A binder for this site on ThiS, a thiamine biosynthesis protein from the TACK group of archaea, faces mixed chemistry. Leucine and valine side chains lie beside acidic loops and exposed backbone, so covering the nonpolar surface risks taking water away from polar groups.

Target sequence: MHIKFKLYFASFLPMPAKRNVKVKVVFWDGRKEEIIVSARTRIMDILKKYNLNLEAVLCLLNSQLVTEDEEIVENSELKILSVVSGG

Starting design, a helical minibinder of 94 residues: SPEEEMMRKTGEYFNLVVERYGLADRLKELVKAVKEGKGTEETYREIEEIKAIMEEFRKETEEFERAAKAAGSEQGLRIAKLGQKYLKMVDSLL

A model of the two together, with the target as the first chain:
Amino acid sequence: MHIKFKLYFASFLPMPAKRNVKVKVVFWDGRKEEIIVSARTRIMDILKKYNLNLEAVLCLLNSQLVTEDEEIVENSELKILSVVSGG
Amino acid sequence: SPEEEMMRKTGEYFNLVVERYGLADRLKELVKAVKEGKGTEETYREIEEIKAIMEEFRKETEEFERAAKAAGSEQGLRIAKLGQKYLKMVDSLL
């Protein structure tokens, strides 16, 4: 393994082309759901699945503030805050 | 270059948004105390300090949005929208 990739200067393995990740979705009212999505799913795609207005929410991915065009690349927690209800 | 300058501005502004994000929880606590009749002089002083910080942040957000529009920066405009959403959330607490 390392011998093969030392020829590329970086000793790393390419990510599998497709894989699924588990996302714990936590809503502003405390409701929690677990979903399985393909890696590189965008946060906006998840918000649309829940019929949420993108203008009305803020998102935390693993406790970090992100824009909704951010991709999910690993098992993660997505916390969705409501702009109009104060969080 | 103009592109490098816009990227730098976007990073600085995003860091500012992250810094300001934490004020909402504190503001909720202070407003609750006032509504319950438990406000002290310090409570009102802290609320006014947060308001002043948020008004400065509003001006910085407007300035950043103008720069992002002028540069045609999609990422800059997304980050400006993030700041605007946070400002709206804080306004709803007041």
């Amino acid at each position: 393994m390392h011998i093969k990739f030392k020829l590329y200067f970086a000793s790393f393995l390419p990510m599998p082309a497709k894989r699924n990740v588990k996302v714990k979705v936590v809503f502003w009212d405390g409701r929690k759901e677990e979903i399985i999505v393909s890696a590189r799913t965008r946060i906006m795609d998840i918000l649309k699945k829940y019929n949420l207005n993108l203008e009305a929410v803020l998102c935390l991915l693993n406790s970090q503030l992100v824009t909704e065009d951010e991709e999910i690349v690993e098992n993660s927690e997505l916390k969705i805050l409501s702009v109009v209800s104060g969080g | 270059s103009p592109e490098e300058e816009m990227m730098r501005k976007t990073g600085e502004y995003f860091n500012l948004v992250v810094e300001r994000y934490g004020l909402a929880d504190r503001l909720k606590e202070l407003v609750k105390a006032v509504k319950e009749g438990k406000g002290t002089e310090e409570t009102y002083r802290e609320i006014e300090e947060i308001k002043a910080i948020m008004e400065e942040f509003r001006k910085e957000t407007e300035e950043f949005e103008r720069a992002a529009k002028a540069a045609g920066s999609e990422q800059g405009l997304r980050i400006a929208k993030l700041g605007q959403k946070y400002l709206k959330m804080v306004d709803s607490l007041l």

All structures and effects on binding described here come from a structure prediction model, not from experiment. Each variant is made from, and compared with, the working design, meaning the best one so far.

## Variant 1: K28Y, Q75M

Together, K28Y and Q75M are predicted to be deleterious. In the working design, binder Lys28 on helix 1 hydrogen-bonds to the backbone of target Gly86, while binder Gln75 on helix 3 has no stable contact. Losing that bond may matter, but the variant cannot be placed reliably on the target.

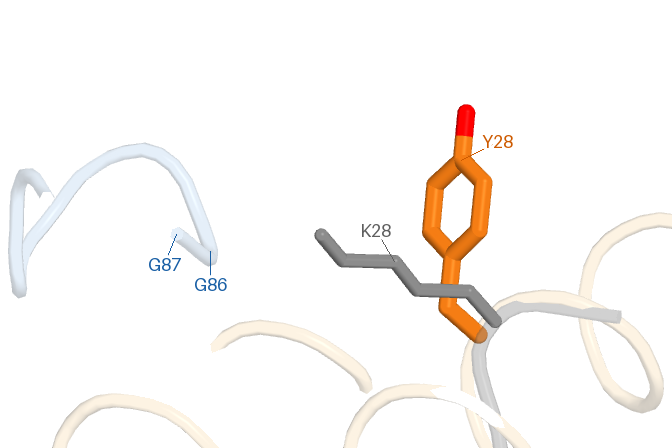
K28Y is overlaid on the earlier pose near target Gly86 and Gly87, with the old side chain gray, the new one orange and target residues blue. In every panel, a dashed line is a polar contact in that particular model; the description keeps to bonds found in a majority of the models.

## Variant 2: K88Y, S92L

With K88Y and S92L, predicted affinity falls. On binder helix 3, Lys88 rests against target Val83 and Ser92 hydrogen-bonds to the backbone of target Gly86. Leucine has no hydroxyl to offer, a possible cost, though the variant's binding geometry is uncertain.

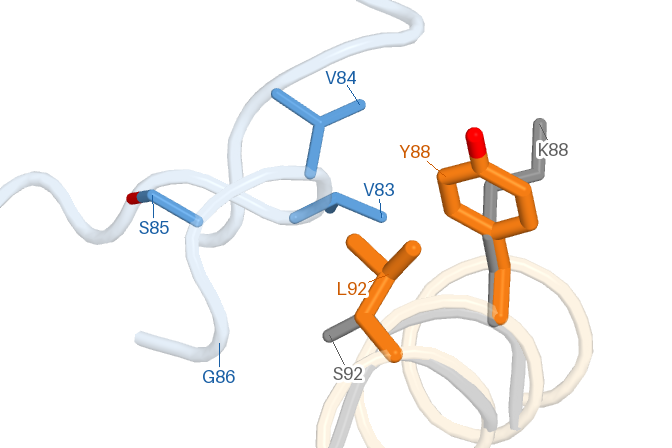
S92L and K88Y are overlaid on the earlier pose beside target Val83 through Gly86.

## Variant 3: F14Y, Y21L

F14Y and Y21L, both on helix 1, give a far better predicted binder. Binder Phe14 only grazes target Leu65, whereas tyrosine packs against it and hydrogen-bonds to its backbone. At binder position 21, leucine exchanges tyrosine's contacts with target Leu60 and Leu81 for one with the same Leu65.

Elsewhere, binder Leu82 gains target Val66 and Thr67, while binder Met89 and Ser92 lose their contacts with the target's terminal glycines. Gathering packing and a hydrogen bond around one leucine plausibly explains the gain, though neither mutation is tested alone. Both enter the working design.

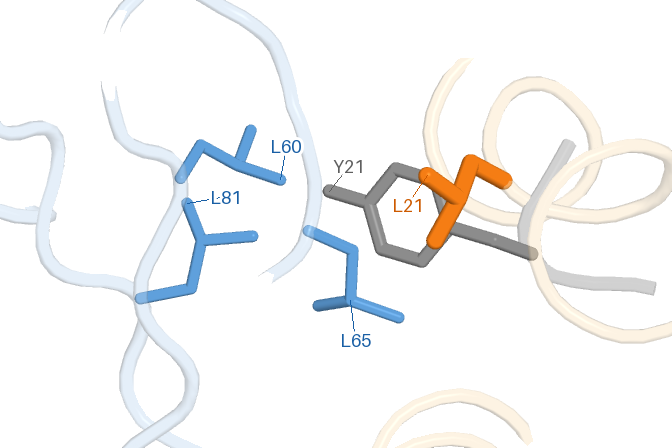
Y21L is shown with target Leu60, Leu65 and Leu81.

## Variant 4: K88E, M89E

K88E with M89E scores far below the working design. Binder Met89 packs against target Val83, which binder Lys88 just brushes, and the variant has no dependable pose. Two carboxylates are probably ill suited to a nonpolar patch with acidic loops nearby.

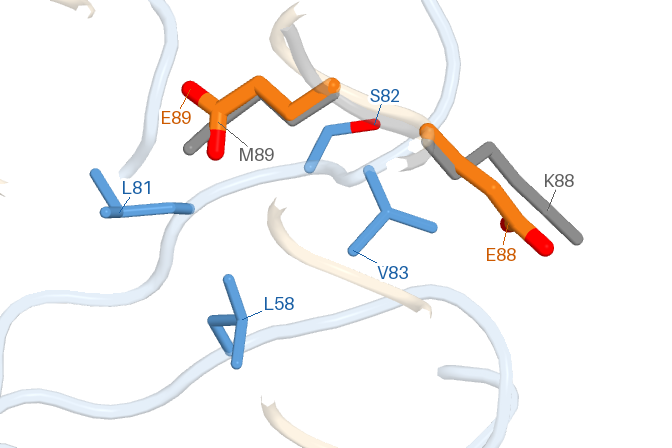
M89E and K88E are overlaid on the earlier pose near target Leu58, Leu81 and Val83.

## Variant 5: D25L, I53V

D25L on helix 1 and I53V on helix 2 make a poorer predicted binder. Neither position contacts the target steadily, before or after, yet the binder shifts. Its Leu21 leaves target Leu65, its Lys81 gains a salt bridge to target Glu68, and its Leu93 meets target Val83. The effect appears to be indirect.

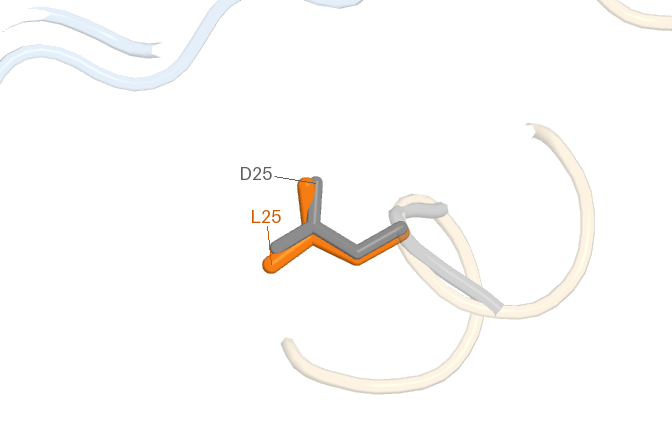
D25L is shown with the old binder laid onto the new pose and no target residue close enough to draw.

## Variant 6: R78L, M89W

The helix 3 pair R78L and M89W is predicted to be strongly deleterious. Binder Arg78 forms a salt bridge with target Asp69, which leucine hardly reaches. Binder Trp89 keeps methionine's contact with target Val83 and adds target Leu81. The rigid indole may fit less well than flexible methionine, but the two mutations' effects cannot be separated.

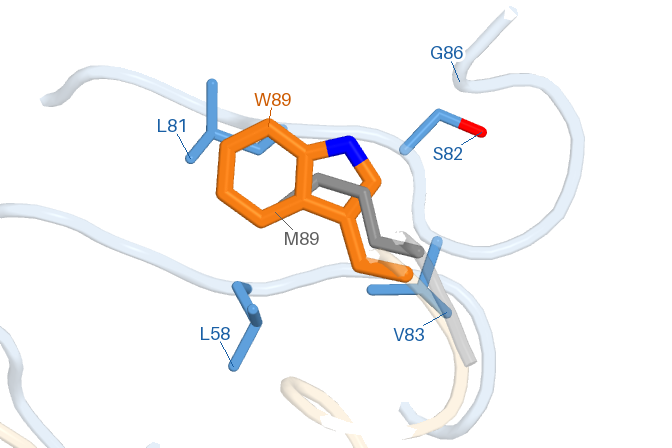
M89W is shown with target Leu58, Leu81, Ser82, Val83 and Gly86.

## Variant 7: V17L, L82I

Predicted affinity falls sharply with V17L and L82I. Binder position 17 still touches target Leu65, and binder Ile82, like leucine, covers target Leu65 through Thr67. The pose shifts and even adds contacts, including a salt bridge from binder Arg78 to target Glu70. The contacts do not explain this loss.

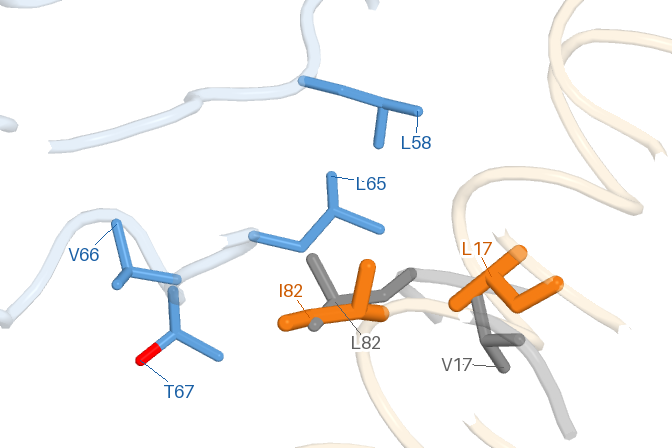
L82I and V17L are shown with target Leu58, Leu65, Val66 and Thr67.

## Variant 8: R78S, Y86V

With R78S and Y86V, predicted affinity rises sharply. Both helix 3 side chains shrink: binder Ser78 gives up arginine's salt bridge to target Asp69, and binder Val86 only skims target Leu58, where tyrosine packs. Meanwhile binder Val18 gains contact with target Leu65. Less bulk may let the helices settle around that leucine, although the credit belongs to the pair. Both mutations are carried forward.

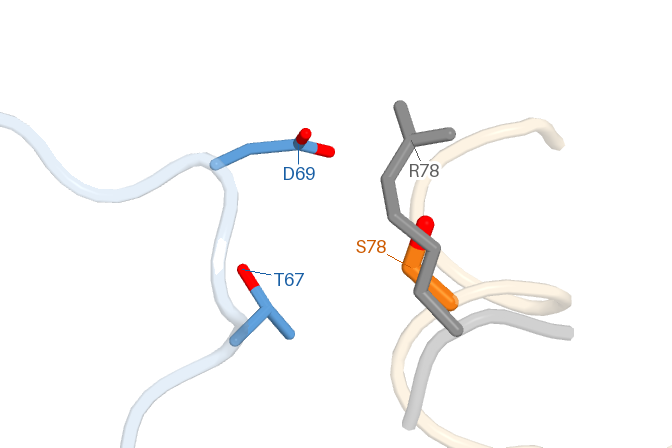
R78S is shown with target Thr67 and Asp69.

## Variant 9: Y14Q, S92K

Y14Q plus S92K yields a much poorer predicted binder. Binder Gln14 loses tyrosine's hydrogen bond and most of its packing with target Leu65. Binder Lys92 loses the bond that serine now makes to the backbone of target Ser85, and binder Lys85 leaves target Val83. Polarity alone seems insufficient here, perhaps because bonds to backbone need the right reach.

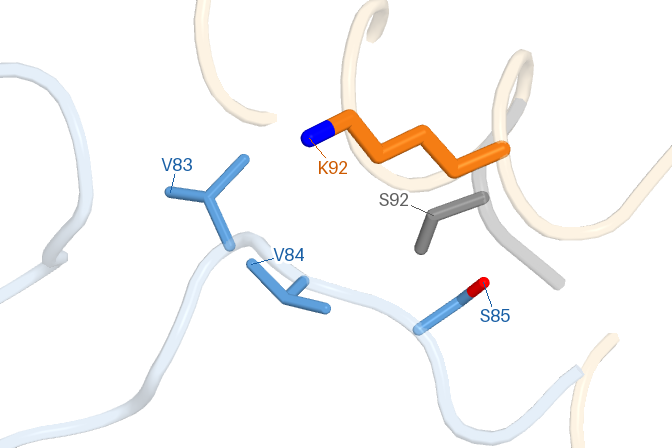
S92K is shown with target Val83, Val84 and Ser85.

## Variant 10: K35R, L82G

K35R and L82G are predicted to be highly deleterious, and leave no reliable pose. In the working design, binder Lys35 hydrogen-bonds to the backbone of target Gly87, and binder Leu82 lies across target Leu65, Val66 and Thr67. Glycine removes that side chain and may also destabilize helix 3.

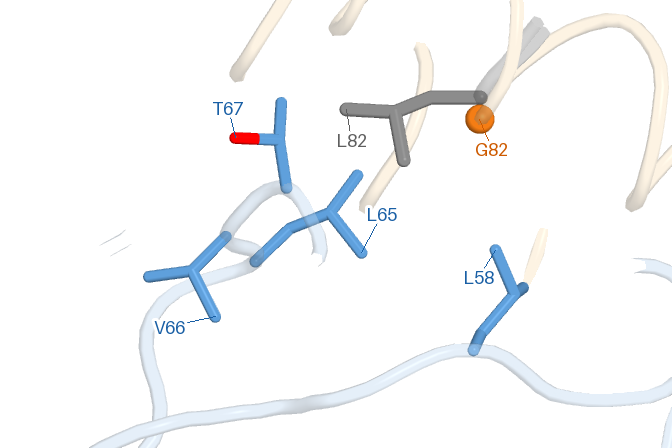
L82G is shown with target Leu58, Leu65, Val66 and Thr67.

## Variant 11: L21F, K85Y

Combining L21F with K85Y scores far below the working design, with the binder's placement unresolved. Beforehand, binder Leu21 touches target Leu65. Binder Lys85 hydrogen-bonds to the backbone of target Leu54 and Val57, forms a salt bridge with target Glu68, and lies along target Glu55, Leu58 and Val83. Tyrosine is unlikely to replace both lysine's flexible stem and its charged tip, though L21F may share the blame.

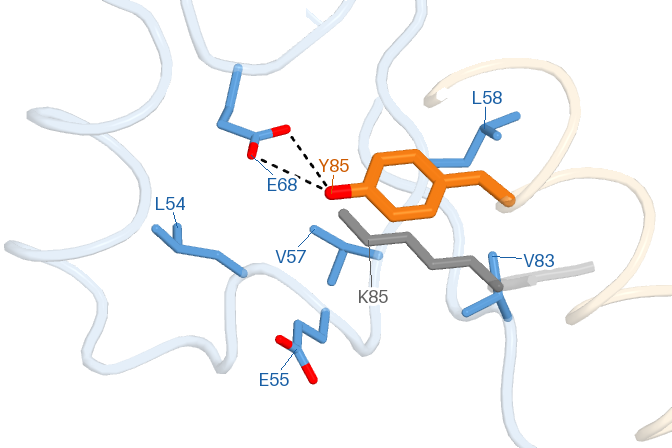
K85Y is shown with target Leu54, Glu55, Val57, Leu58, Glu68 and Val83.

## Variant 12: S78Y, K85E

Under S78Y and K85E, predicted affinity falls steeply. No trustworthy pose emerges, but glutamate at binder position 85 would face target Glu68 with a like charge and could not donate lysine's hydrogen bonds. Tyrosine also restores bulk where binder Ser78 lightly touches target Thr67 and Asp69.

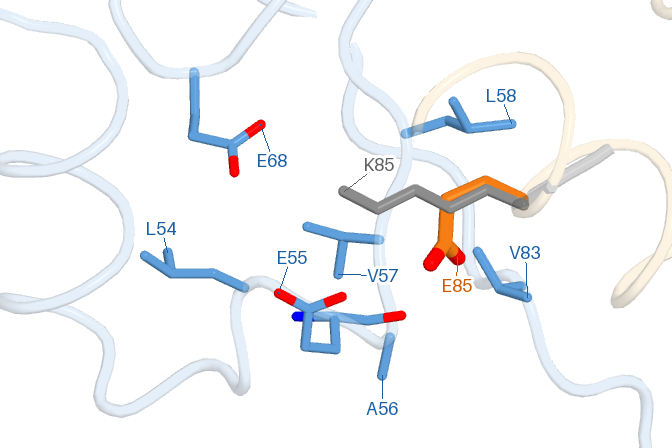
K85E is overlaid on the earlier pose near target Leu54 through Leu58, Glu68 and Val83.

## Variant 13: I79L, K88L

The variant carrying I79L and K88L scores below the working design. Binder position 79 remains in marginal contact with target Thr67, while binder Leu88 keeps target Val83 and adds its neighbor Val84. Binder Ser78 also gains a hydrogen bond to target Asp69. These added contacts leave the decline unexplained.

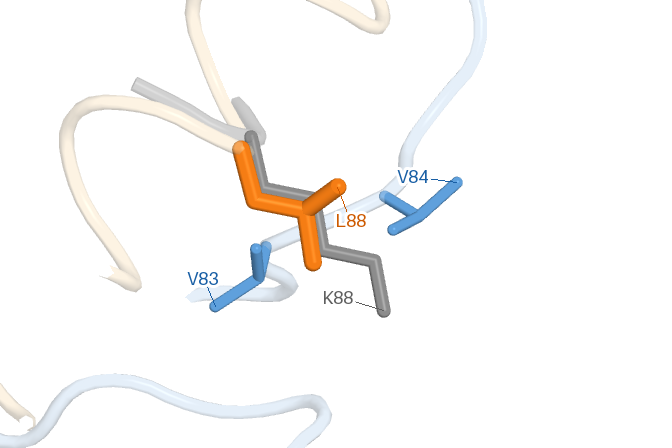
K88L is shown with target Val83 and Val84.

## Variant 14: N15E, A70K

N15E on helix 1 and A70K on helix 2 are predicted to be neutral. Neither position engages the target steadily in either form, which fits the result, although binder Ser92 picks up target Val84. The working design stays unchanged.

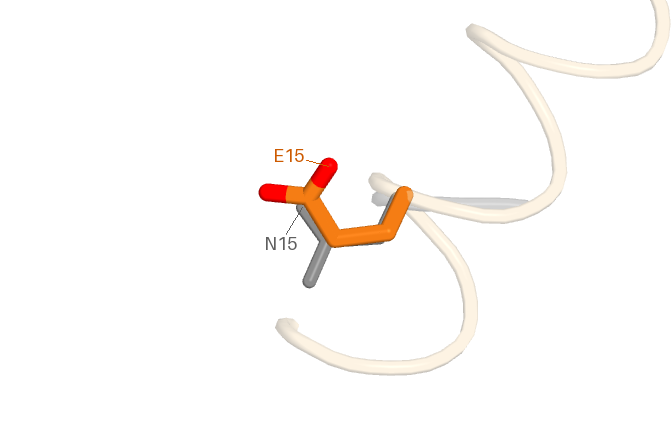
N15E is shown with no target residue near enough to draw.

## Variant 15: Y14L, K88F

Y14L and K88F produce a far poorer predicted binder. Binder Phe88 sits against target Val83 as lysine does, but binder Leu14 loses both the packing and the hydrogen bond with target Leu65. That loss is the likelier cause, since leucine is shorter than tyrosine and lacks its hydroxyl.

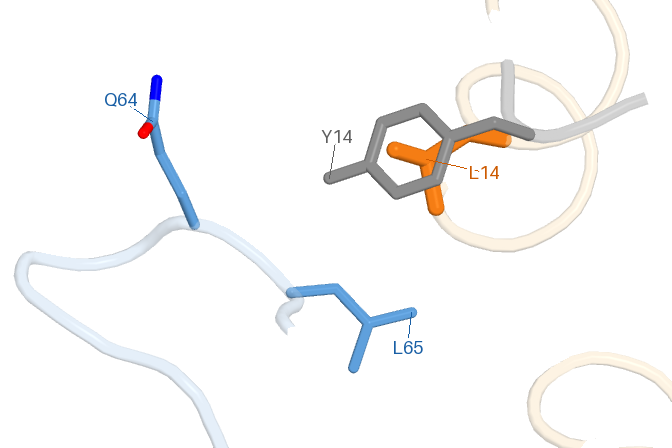
Y14L is shown with target Gln64 and Leu65.

## Variant 16: L21F, K88R

With L21F and K88R, predicted affinity falls a long way. Binder Phe21 loses leucine's hold on target Leu65, and binder Arg88 trades packing on target Val83 for a hydrogen bond to the backbone of target Glu55. The pose shifts, and target Leu65 also loses its bond from binder Tyr14 and its packing with binder Val18. New contacts elsewhere apparently fail to compensate.

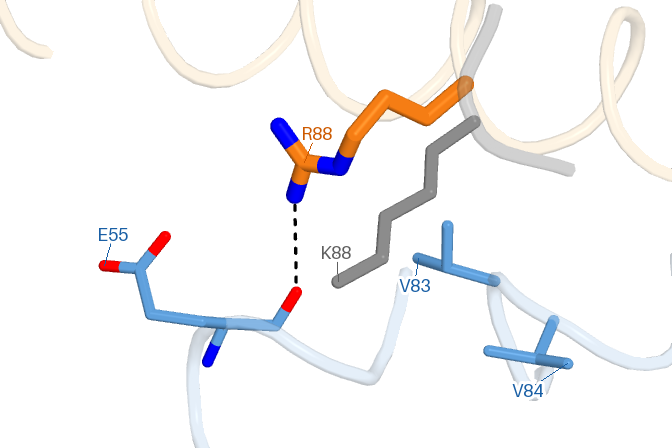
K88R is shown with target Glu55, Val83 and Val84.

## Variant 17: L21F, L82F

L21F with L82F is predicted to be severely deleterious. Both binder leucines touch target Leu65 in the working design, and two aromatic rings may crowd it. With no credible pose for the variant, this remains an inference.

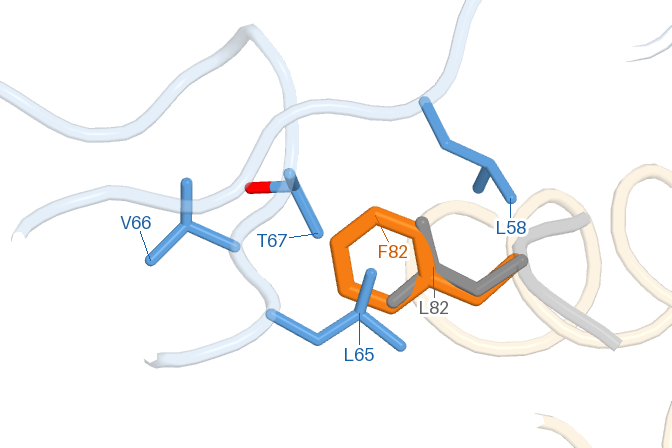
L82F is shown with target Leu58, Leu65, Val66 and Thr67.

## What the predictions favor

The best design is variant 8, which carries F14Y, Y21L, R78S and Y86V. It is a far better predicted binder than the start, and its interface is modelled with confidence.

Its sequence: SPEEEMMRKTGEYYNLVVERLGLADRLKELVKAVKEGKGTEETYREIEEIKAIMEEFRKETEEFERAAKAAGSEQGLSIAKLGQKVLKMVDSLL

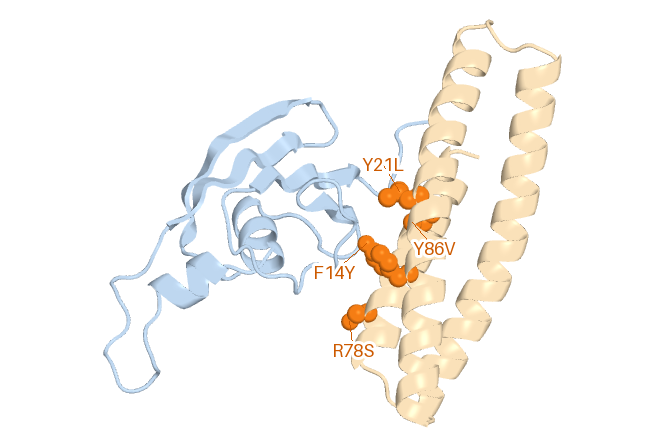
The whole final complex shows the target in pale blue and the binder in pale orange, with side chains that differ from the start as orange spheres.

Because mutations come in pairs, preferences at single positions are inferred. The predictions favor enclosing target Leu65 with aliphatic side chains, binder Val18, Leu21 and Leu82, while binder Tyr14 supplies a ring and a hydrogen bond to its backbone. They favor lysine at binder position 85, where it meets both exposed backbone and target Glu68. Toward the target's tail, binder Lys88 and Met89 cover target Val83, binder Ser92 and Leu93 hold target Ser85, and binder Lys35 bonds to target Gly87.

Small side chains are favored jointly at binder positions 78 and 86, even at the cost of a salt bridge. On the binder, the predictions argue against replacing Tyr14, Leu82 or Lys85, against phenylalanine at 21, and against acidic residues at 85, 88 and 89. Extra contacts alone are a poor guide, and the predictions favor keeping the fit around target Leu65 intact.